Target, an LTD domain-containing protein (possibly one domain of it): MRIIAALINPEGHDYGLESVTLLNTTPDSLDLDDWAIVDKNKKRAYLSGSIGAGETLRITLSGKDVQLSNKGGIITLLDRKGLKVDGVSYTKKEASRSGWTMVF

Starting nanobody (both chains are numbered sequentially as shown): QVQLVETGGGLVQPGGSLRLSCTASGFTFSNYIMTWYRQAPGKQRELVAVIGPNGDRANYTDSVRGRFTISRDNTKNMVYLQMNSLKPEDTAVYYCNVLDMNSWGQGTQVTVSS

Computed backbone of the complex, before any changes:
């Protein structure tokens, strides 16, 4: 599992909310129950559902738990045991454009 | 409304090269992450490559890393996939798309066989 993209500043974007896109790099379907996205402030958004082999999945963030800072930050993916599977960072410059998505 | 047209597929020998093209319309192309996916017979559609809106960042599935290169031309609303050192396991229908959009074109067939 990898974090491949994020919509950090959703203003003016068709999606309208911050999101993180995951890629299943394994040959198997994965159950995401109790997996989590973690922001730089260590708040967690718990996941659910499944992701098939080689598929991508966009995780929409409500903003109540995890918020992707427009001043730069870190996004971490935890498995159901709380172990880090992936982590990415972005700068304030990368987050400054309205409606901007980025690839990691 | 969104239209994606893939071209450039064909029959090629192992070790050969192909360049796929995708023409996009119906949206503001330069604002979106573009992708290539592929689907082999009897298999699930899988991500191959992804490229950021301005083309400065790309990522790849491990099976194609170092052999395939995604690129884009925002003046022409085009996405490309340069495929080098092709293997029989690269045989599939290839699709371009906007990341996380469920709007698929007809794709272009790539067949790698001796």
């Amino acid at each position: 599992m990898r974090i491949i993209a994020a919509l950090i500043n959703p203003e003016g974007h068709d999606y309208g909310l911050e999101s993180v896109t995951l890629l299943n790099t394994t040959p198997d379907s994965l159950d995401l129950d109790d997996w989590a996205i973690v922001d730089k402030n260590k708040k967690r958004a718990y996941l659910s559902g499944s992701i098939g082999a080689g598929e991508t999945l966009r995780i929409t963030l409500s903003g109540k738990d995890v918020q992707l800072s427009n001043k730069g930050g870190i996004i971490t993916l935890l498995d159901r045991k709380g172990l880090k599977v992936d982590g990415v960072s972005y700068t304030k410059k990368e987050a400054s454009r309205s409606g901007w998505t980025m690839v990691f | 409304q969104v239209q994606l047209v893939e071209t450039g597929g064909g029959l090629v020998q192992p070790g050969g090269s192909l360049r796929l093209s995708c023409t996009a319309s119906g949206f503001t192309f330069s604002n979106y992450i573009m992708t290539w996916y592929r689907q082999a017979p009897g298999k699930q559609r899988e991500l191959v490559a992804v490229i950021g809106p301005n083309g400065d960042r790309a990522n790849y599935t491990d099976s194609v890393r170092g052999r395939f290169t995604i690129s884009r031309d925002n003046t022409k609303n085009m996405v490309y996939l340069q495929m080098n050192s092709l293997k029989p396991e690269d045989t599939a229908v290839y699709y371009c798309n906007v990341l996380d959009m469920n709007s698929w074109g007809q794709g272009t067939q790539v067949t790698v066989s001796s």

All structures and effects on binding reported here come from computation, not experiment.

## Mutant 1

The binder receives Ile51→Asn/Arg57→Ile/Asn59→Leu/Leu99→Val. In CDR2, Ile51 grazes target Val103, Arg57 contacts Val103 and forms a salt bridge with Glu94, and Asn59 hydrogen-bonds to the Phe104 backbone. Leu99, in CDR3, rests against target Thr21, and its backbone bonds to Tyr15. What these replacements do is sharply reduce predicted binding. No reliable complex emerges, so the cause is unresolved, and the starting design remains the incumbent.

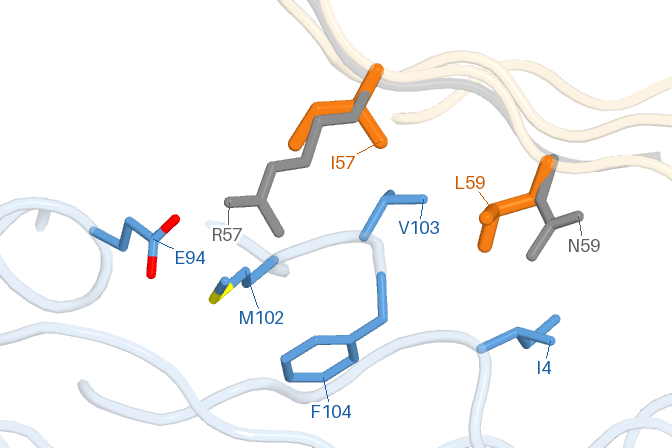
Arg57→Ile/Asn59→Leu near target Glu94, Val103 and Phe104, with old side chains gray, new ones orange and target residues blue. Each close-up shows one of several predicted models, with close polar atoms joined by dashes; the discussion ignores those that don't recur across predictions.

## Mutant 2

Leu99→Tyr alters only the binder residue lying against target Thr21. Evaluated for its predicted effect on binding, it is strongly unfavorable. The binder can no longer be placed with confidence, which suggests that the site suits leucine's shape better than a rigid aromatic ring.

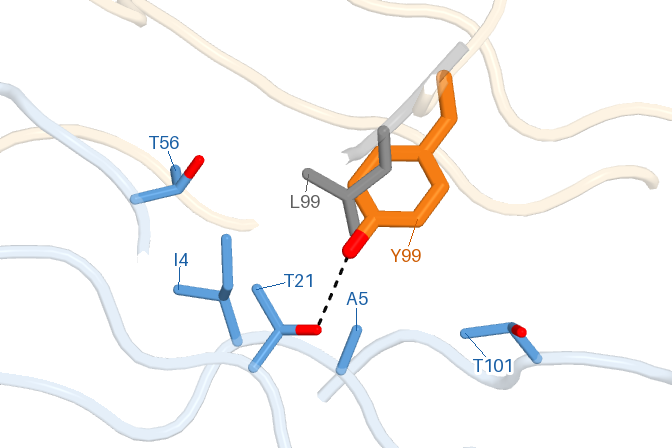
Leu99→Tyr near target Ile4, Ala5 and Thr21.

## Mutant 3

Ile33→Val shortens a CDR1 side chain that touches target Thr101, Met102 and Val103. Once it is made, the binder is predicted to grip more tightly, and this mutant becomes the incumbent. Val33 keeps Thr101 and Val103 but gives up Met102, while binder Tyr32 eases away from target His13. The contacts do not explain the gain, though a smaller residue may sit more comfortably against this loop.

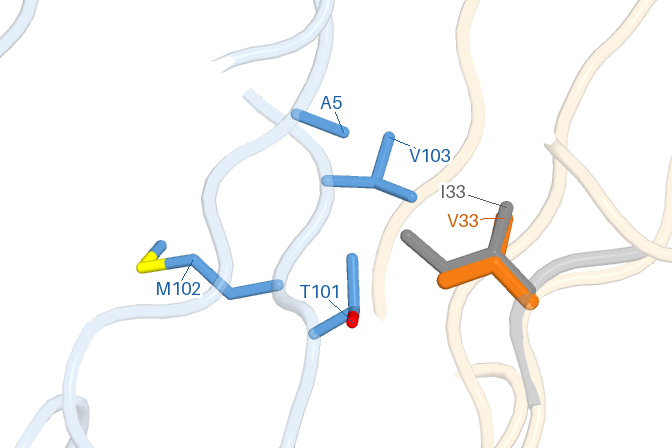
Ile33→Val beside target Thr101, Met102 and Val103.

## Mutant 4

Gly52→Ser adds a side chain where CDR2 only brushes target Val103. The result is a large drop in predicted binding. Ser52 presses against Val103, binder Gln44 gains a hydrogen bond to the target Ala53 backbone, and binder Asp62 loses a salt bridge to target Arg2. The position may need glycine's small size or backbone freedom.

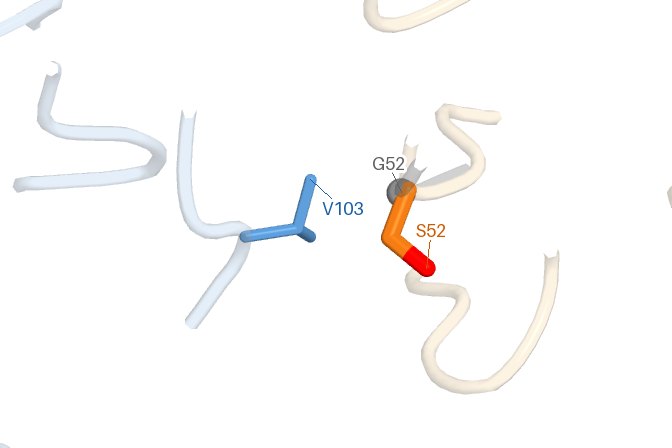
Gly52→Ser beside target Val103.

## Mutant 5

Tyr32→Leu/Gly55→Pro/Leu99→Val/Asp100→Gly spans all three binder CDRs. Tyr32 lightly touches target His13 and Asp14, Gly55 has no stable partner, Leu99 meets Thr21, and Asp100 hydrogen-bonds to Thr21 and lies against Arg58. The computed verdict is strongly unfavorable, with no dependable binding geometry. Removing a carboxylate beside an arginine is a plausible cost, but it is not isolated here.

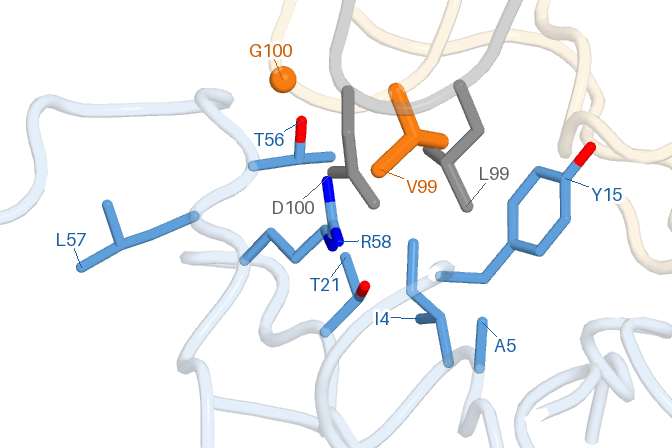
Leu99→Val/Asp100→Gly near target Tyr15, Thr21 and Arg58.

## Mutant 6

In Asn31→Met/Ile51→Ser/Gly52→Pro/Leu99→Ile, the outgoing Asn31 skims target Arg97 and Gly99, Ile51 and Gly52 skim Val103, and Leu99 contacts Thr21. The mutant is expected to hold the target far more loosely than the incumbent does, and its placement is uncertain. Proline at 52 could restrict a backbone that needs glycine, although any of the replacements may contribute.

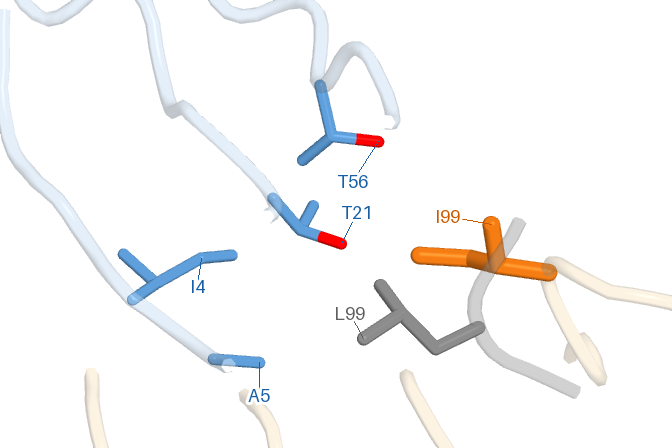
Leu99→Ile near target Ile4 and Thr21, overlaid on the incumbent's pose.

## Mutant 7

Ser30→Thr adds a methyl group to a CDR1 residue with no lasting target contact. This leaves predicted binding about as it was, and the incumbent stays. Thr30 just reaches target Trp100, while binder Tyr60 loses a backbone hydrogen bond to target Arg2. The position appears peripheral enough to accept either residue.

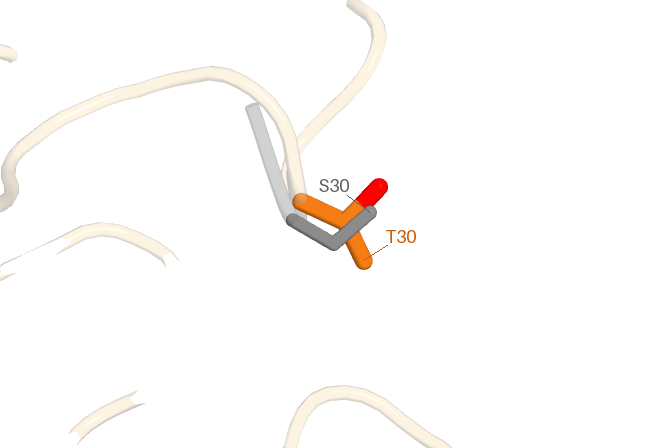
Ser30→Thr, with no target residue close enough to be drawn.

## Mutant 8

Ile51→Pro changes a binder residue in marginal contact with target Val103. The predicted effect on binding is highly unfavorable, and no trustworthy complex forms. So slight a contact hardly explains the loss; isoleucine more likely supports the nanobody's own structure at the base of CDR2.

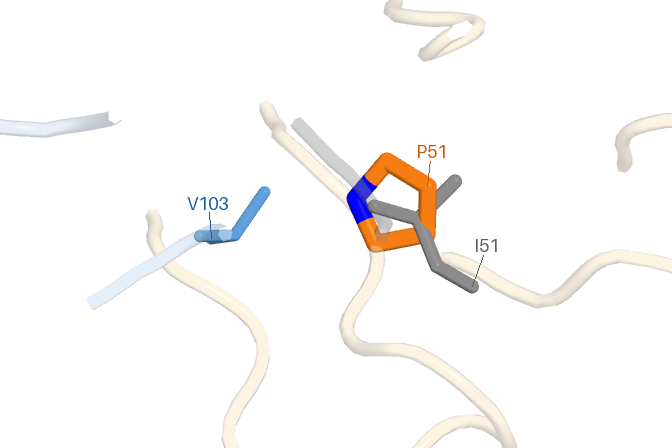
Ile51→Pro near target Val103, overlaid on the incumbent's pose.

## Mutant 9

Pro53→Gly/Asn54→Lys/Leu99→Val/Asp100→Gly affects two binder patches: Pro53 and Asn54 lie against target Trp100, while Leu99 and Asp100 engage Thr21, with Asp100 also meeting Arg58. Once these are made, the modelled grip is far weaker and the binder has no settled position. Both glycines remove contact surface and add flexibility, which may destabilize the two patches together.

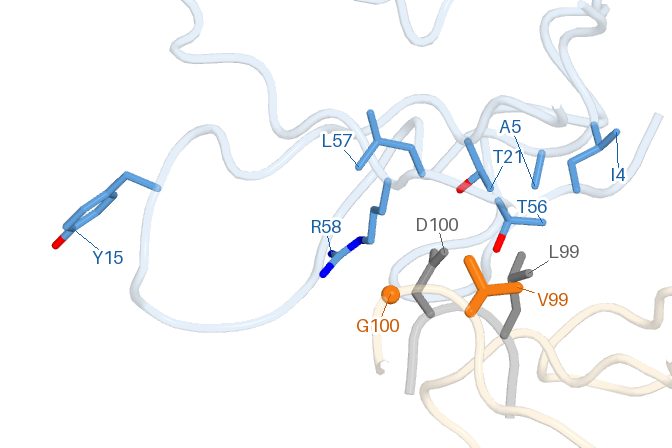
Leu99→Val/Asp100→Gly near target Thr21 and Arg58.

## Mutant 10

Asp100→Arg reverses the charge of the binder residue that hydrogen-bonds to target Thr21 and adjoins Arg58. What this does is greatly reduce predicted binding. No credible complex remains to inspect, but a long cationic side chain is probably a poor neighbor for the target's arginine.

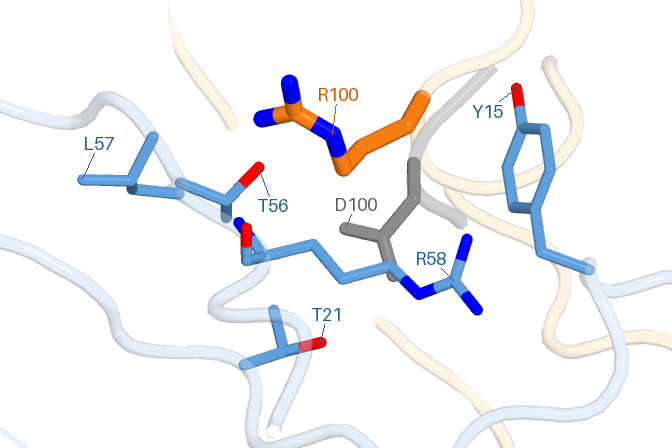
Asp100→Arg near target Thr21 and Arg58.

## Mutant 11

The replacements are Ser30→Thr/Tyr32→Arg/Val33→Ala/Arg57→Lys. Binder Ser30 has no regular partner, Tyr32 brushes target His13 and Asp14, Val33 contacts Thr101 and Val103, and Arg57 touches Val103 and pairs with Glu94. The computed call is favorable, and the whole set enters the incumbent.

Arg32 forms a salt bridge with target Asp14 and hydrogen-bonds to His13. Ala33 retains Thr101, Thr30 grazes Trp100, and Lys57 lies along Val103 and Phe104 without the Glu94 bridge. Binder Asn31 gains contact with target Gly99 and a backbone-to-backbone bond with Thr101, while binder Tyr60 and Asp62 release Arg2. Charge pairing and a closer CDR1 approach plausibly help, but no single replacement can be credited.

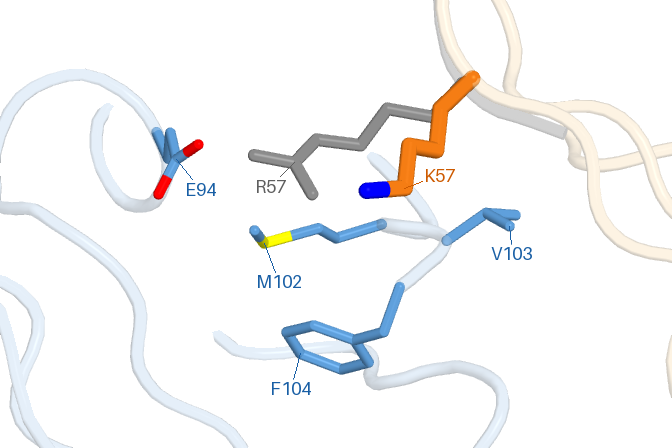
Arg57→Lys near target Glu94, Val103 and Phe104.

## Mutant 12

Ala33→Leu/Pro53→Thr/Asn54→Phe/Asp100→Tyr alters binder residues that contact target Thr101 (Ala33, Pro53), Trp100 (Pro53, Asn54) and Tyr15, Thr21 and Arg58 (Asp100). The binder is predicted to grip more loosely than the incumbent does.

Its pose shifts: Leu33 reaches target Val103, Thr53 and Phe54 leave Trp100, and Phe54 settles against Arg97 and Ser98. Tyr100 still engages Thr21 and Arg58. Binder Asp56 and Asp62 gain salt bridges, but Asn31 loses its backbone bond to target Thr101. The added bulk may displace CDR1 and CDR2 from their preferred seat.

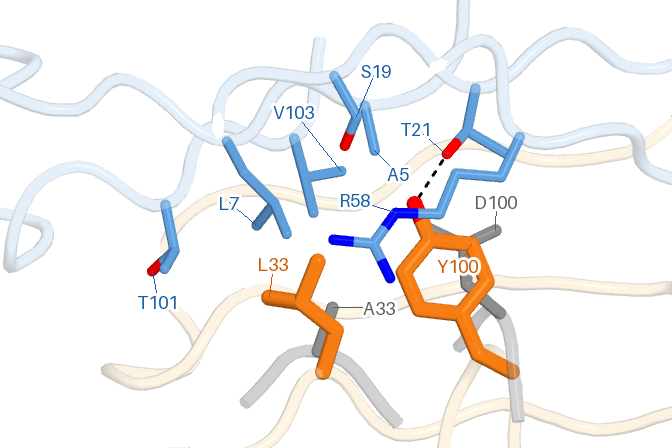
Asp100→Tyr/Ala33→Leu near target Thr21, Arg58, Thr101 and Val103.

## Mutant 13

Pro53→Gly/Asn54→Lys/Leu99→Ile/Asp100→Gly replaces binder residues facing target Trp100 and Thr101 in CDR2, and Tyr15, Thr21 and Arg58 in CDR3. Predicted binding falls steeply, and the complex is poorly defined. As with valine in mutant 9, isoleucine at 99 accompanies other potentially disruptive changes, so its own effect is unknown.

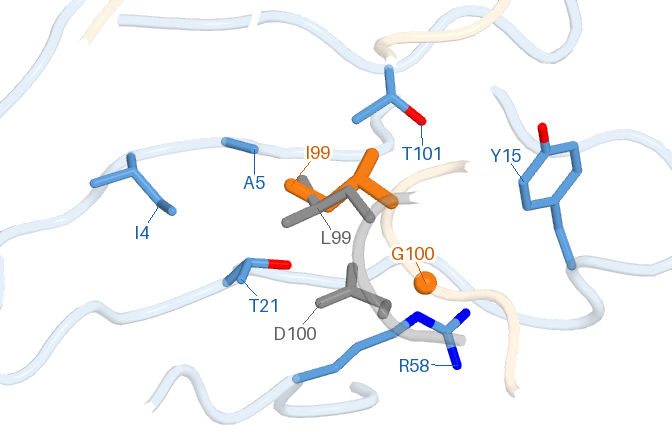
Leu99→Ile/Asp100→Gly near target Tyr15, Thr21 and Arg58.

## Mutant 14

In Asn54→Ala/Asp56→Glu/Asn59→Met/Met101→His, binder Asn54 starts against target Trp100, Asp56 has no consistent contact, Asn59 bonds to the Phe104 backbone, and Met101 grazes Tyr15. The predicted effect on binding is favorable, and this set is carried into the incumbent. Ala54 keeps Trp100, Glu56 brushes it, and His101 stays marginal at Tyr15. Met59 trades the hydrogen bond for contact with target Ile4. That nonpolar pairing is a reasonable explanation, although it is not tested alone.

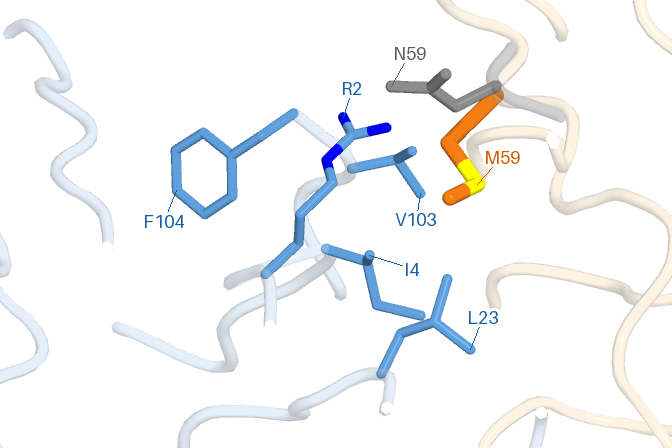
Asn59→Met near target Ile4, Val103 and Phe104.

## Mutant 15

Val50→Ser/Gly52→Leu/Pro53→Lys/Leu99→Phe changes binder Val50, which rests on target Val103, Gly52, which skims it, Pro53 at Trp100 and Thr101, and Leu99 at Thr21. With these in place, the expected grip is much looser and no convincing arrangement is found. Lost nonpolar contact at 50 and crowding at the other positions could all contribute.

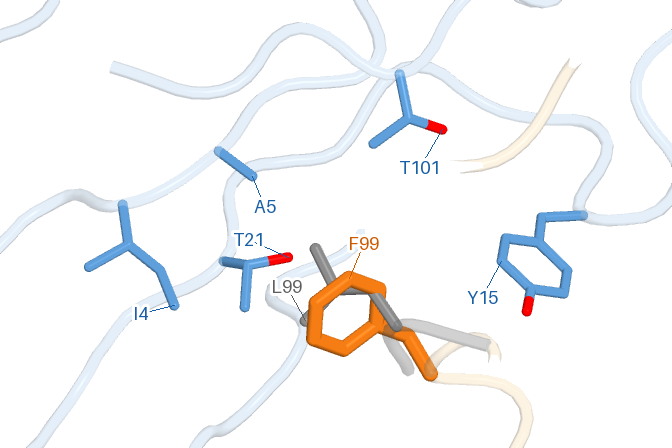
Leu99→Phe near target Ile4, Tyr15 and Thr21, overlaid on the incumbent's pose.

## Mutant 16

Pro53→Leu replaces only the binder ring that sits against target Trp100 and Thr101. It severely reduces predicted binding and leaves the binder's position undetermined. Hydrophobicity alone seems insufficient: proline probably both shapes the CDR2 turn and offers a compact surface to the tryptophan.

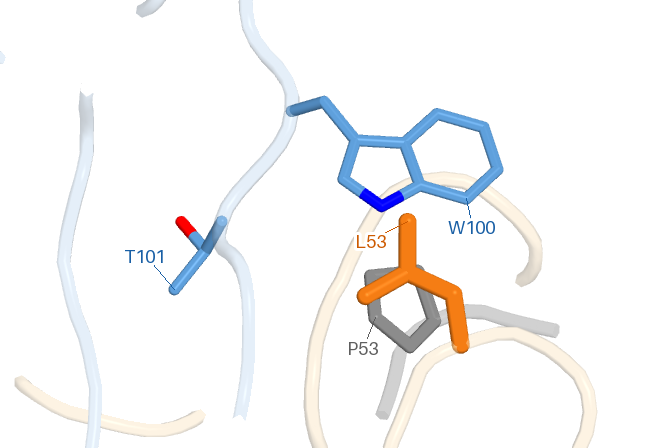
Pro53→Leu beside target Trp100 and Thr101.

## Mutant 17

Val50→Leu/Ile51→Glu/Leu99→Pro/Asp100→Ser alters binder Val50 and Ile51, respectively in full and slight contact with target Val103, and Leu99 and Asp100 at Thr21 and Arg58. The computed assessment is strongly unfavorable, without a reliable complex. A charge at the probably inward-facing position 51 and a proline in the short CDR3 are both possible liabilities.

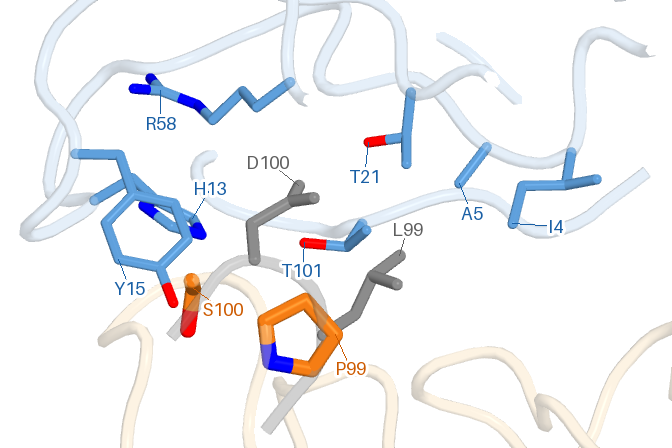
Asp100→Ser/Leu99→Pro near target Thr21 and Arg58, overlaid on the incumbent's pose.

## Mutant 18

Val50→Ile/Ile51→Thr/Leu99→Ile/Asp100→Asn revisits the same binder positions, facing target Val103, Thr21 and Arg58. Once these are made, the predicted grip is far looser than the incumbent's. Yet the contacts largely persist: Ile50 and Thr51 stay by Val103, Ile99 adds Thr101 to Thr21, and Asn100 bonds to Thr21 and touches Arg58. They do not explain so large a loss, though the missing negative charge or altered side-chain shapes may matter.

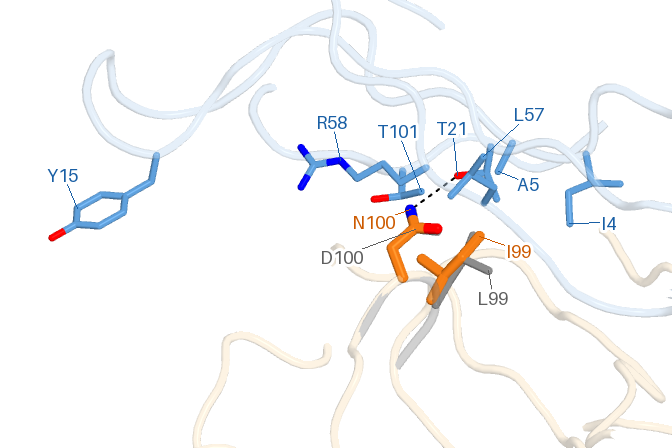
Asp100→Asn/Leu99→Ile near target Thr21, Arg58 and Thr101.

## Mutant 19

In Asn31→Tyr/Ile51→Glu/Gly52→Tyr/Pro53→Glu, binder Asn31 initially contacts target Gly99 and Trp100 and pairs its backbone with Thr101. Ile51 and Gly52 graze Val103, and Pro53 meets Trp100 and Thr101. These replacements cut predicted binding drastically, and no well-defined complex results. The loss agrees with the single replacements at 51, 52 and 53, while the role of Tyr31 stays unresolved.

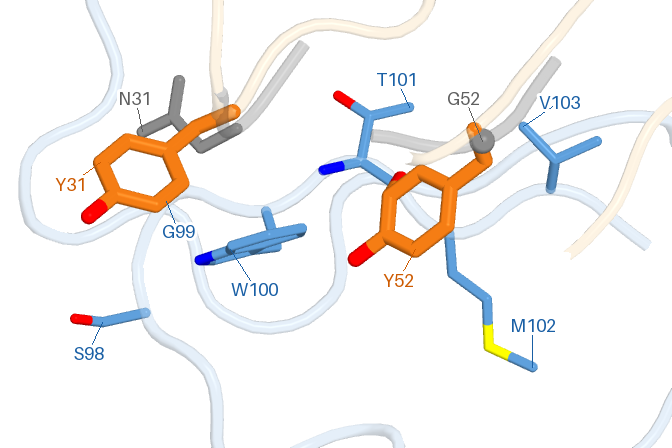
Asn31→Tyr/Gly52→Tyr near target Gly99, Trp100, Thr101 and Val103.

## What the predictions favor

The best design is mutant 14, which has a confidently modelled interface and is predicted to bind far better than the start. It carries Ser30→Thr/Tyr32→Arg/Ile33→Ala/Asn54→Ala/Asp56→Glu/Arg57→Lys/Asn59→Met/Met101→His.

Its sequence: QVQLVETGGGLVQPGGSLRLSCTASGFTFTNRAMTWYRQAPGKQRELVAVIGPAGEKAMYTDSVRGRFTISRDNTKNMVYLQMNSLKPEDTAVYYCNVLDHNSWGQGTQVTVSS

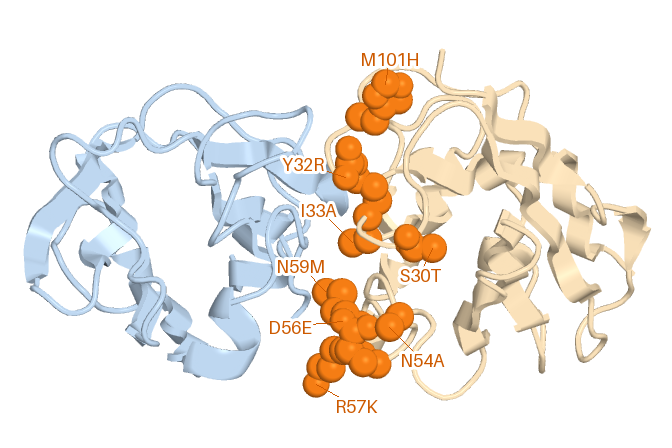
The final complex, with the target pale blue, the binder pale orange and side chains that differ from the start as orange spheres.

Against the target loop from Gly99 to Phe104, the predictions favor a compact binder surface: a small residue at 33, Val50, Gly52 and Pro53, with Asn31 pairing backbones with target Thr101 and Ile51 probably supporting CDR2. At target Thr21 and Arg58, they favor binder Leu99 and the acidic Asp100. Framework residues Tyr37, Gln44, Glu46 and Leu47 contact the target around Gly54 to Thr56, but are never varied.

Further options are a positive residue at binder 32 facing target Asp14, alanine at 54 against Trp100, lysine at 57 along Val103 and Phe104, and a nonpolar residue at 59 facing Ile4, all supported only in combination. The clearest things to avoid are proline at binder 51, even a small side chain at 52, leucine at 53, tyrosine at 99 and arginine at 100. Every mutant that alters 51, 52, 53, 99 or 100 loses predicted binding, so these positions are best left as they are.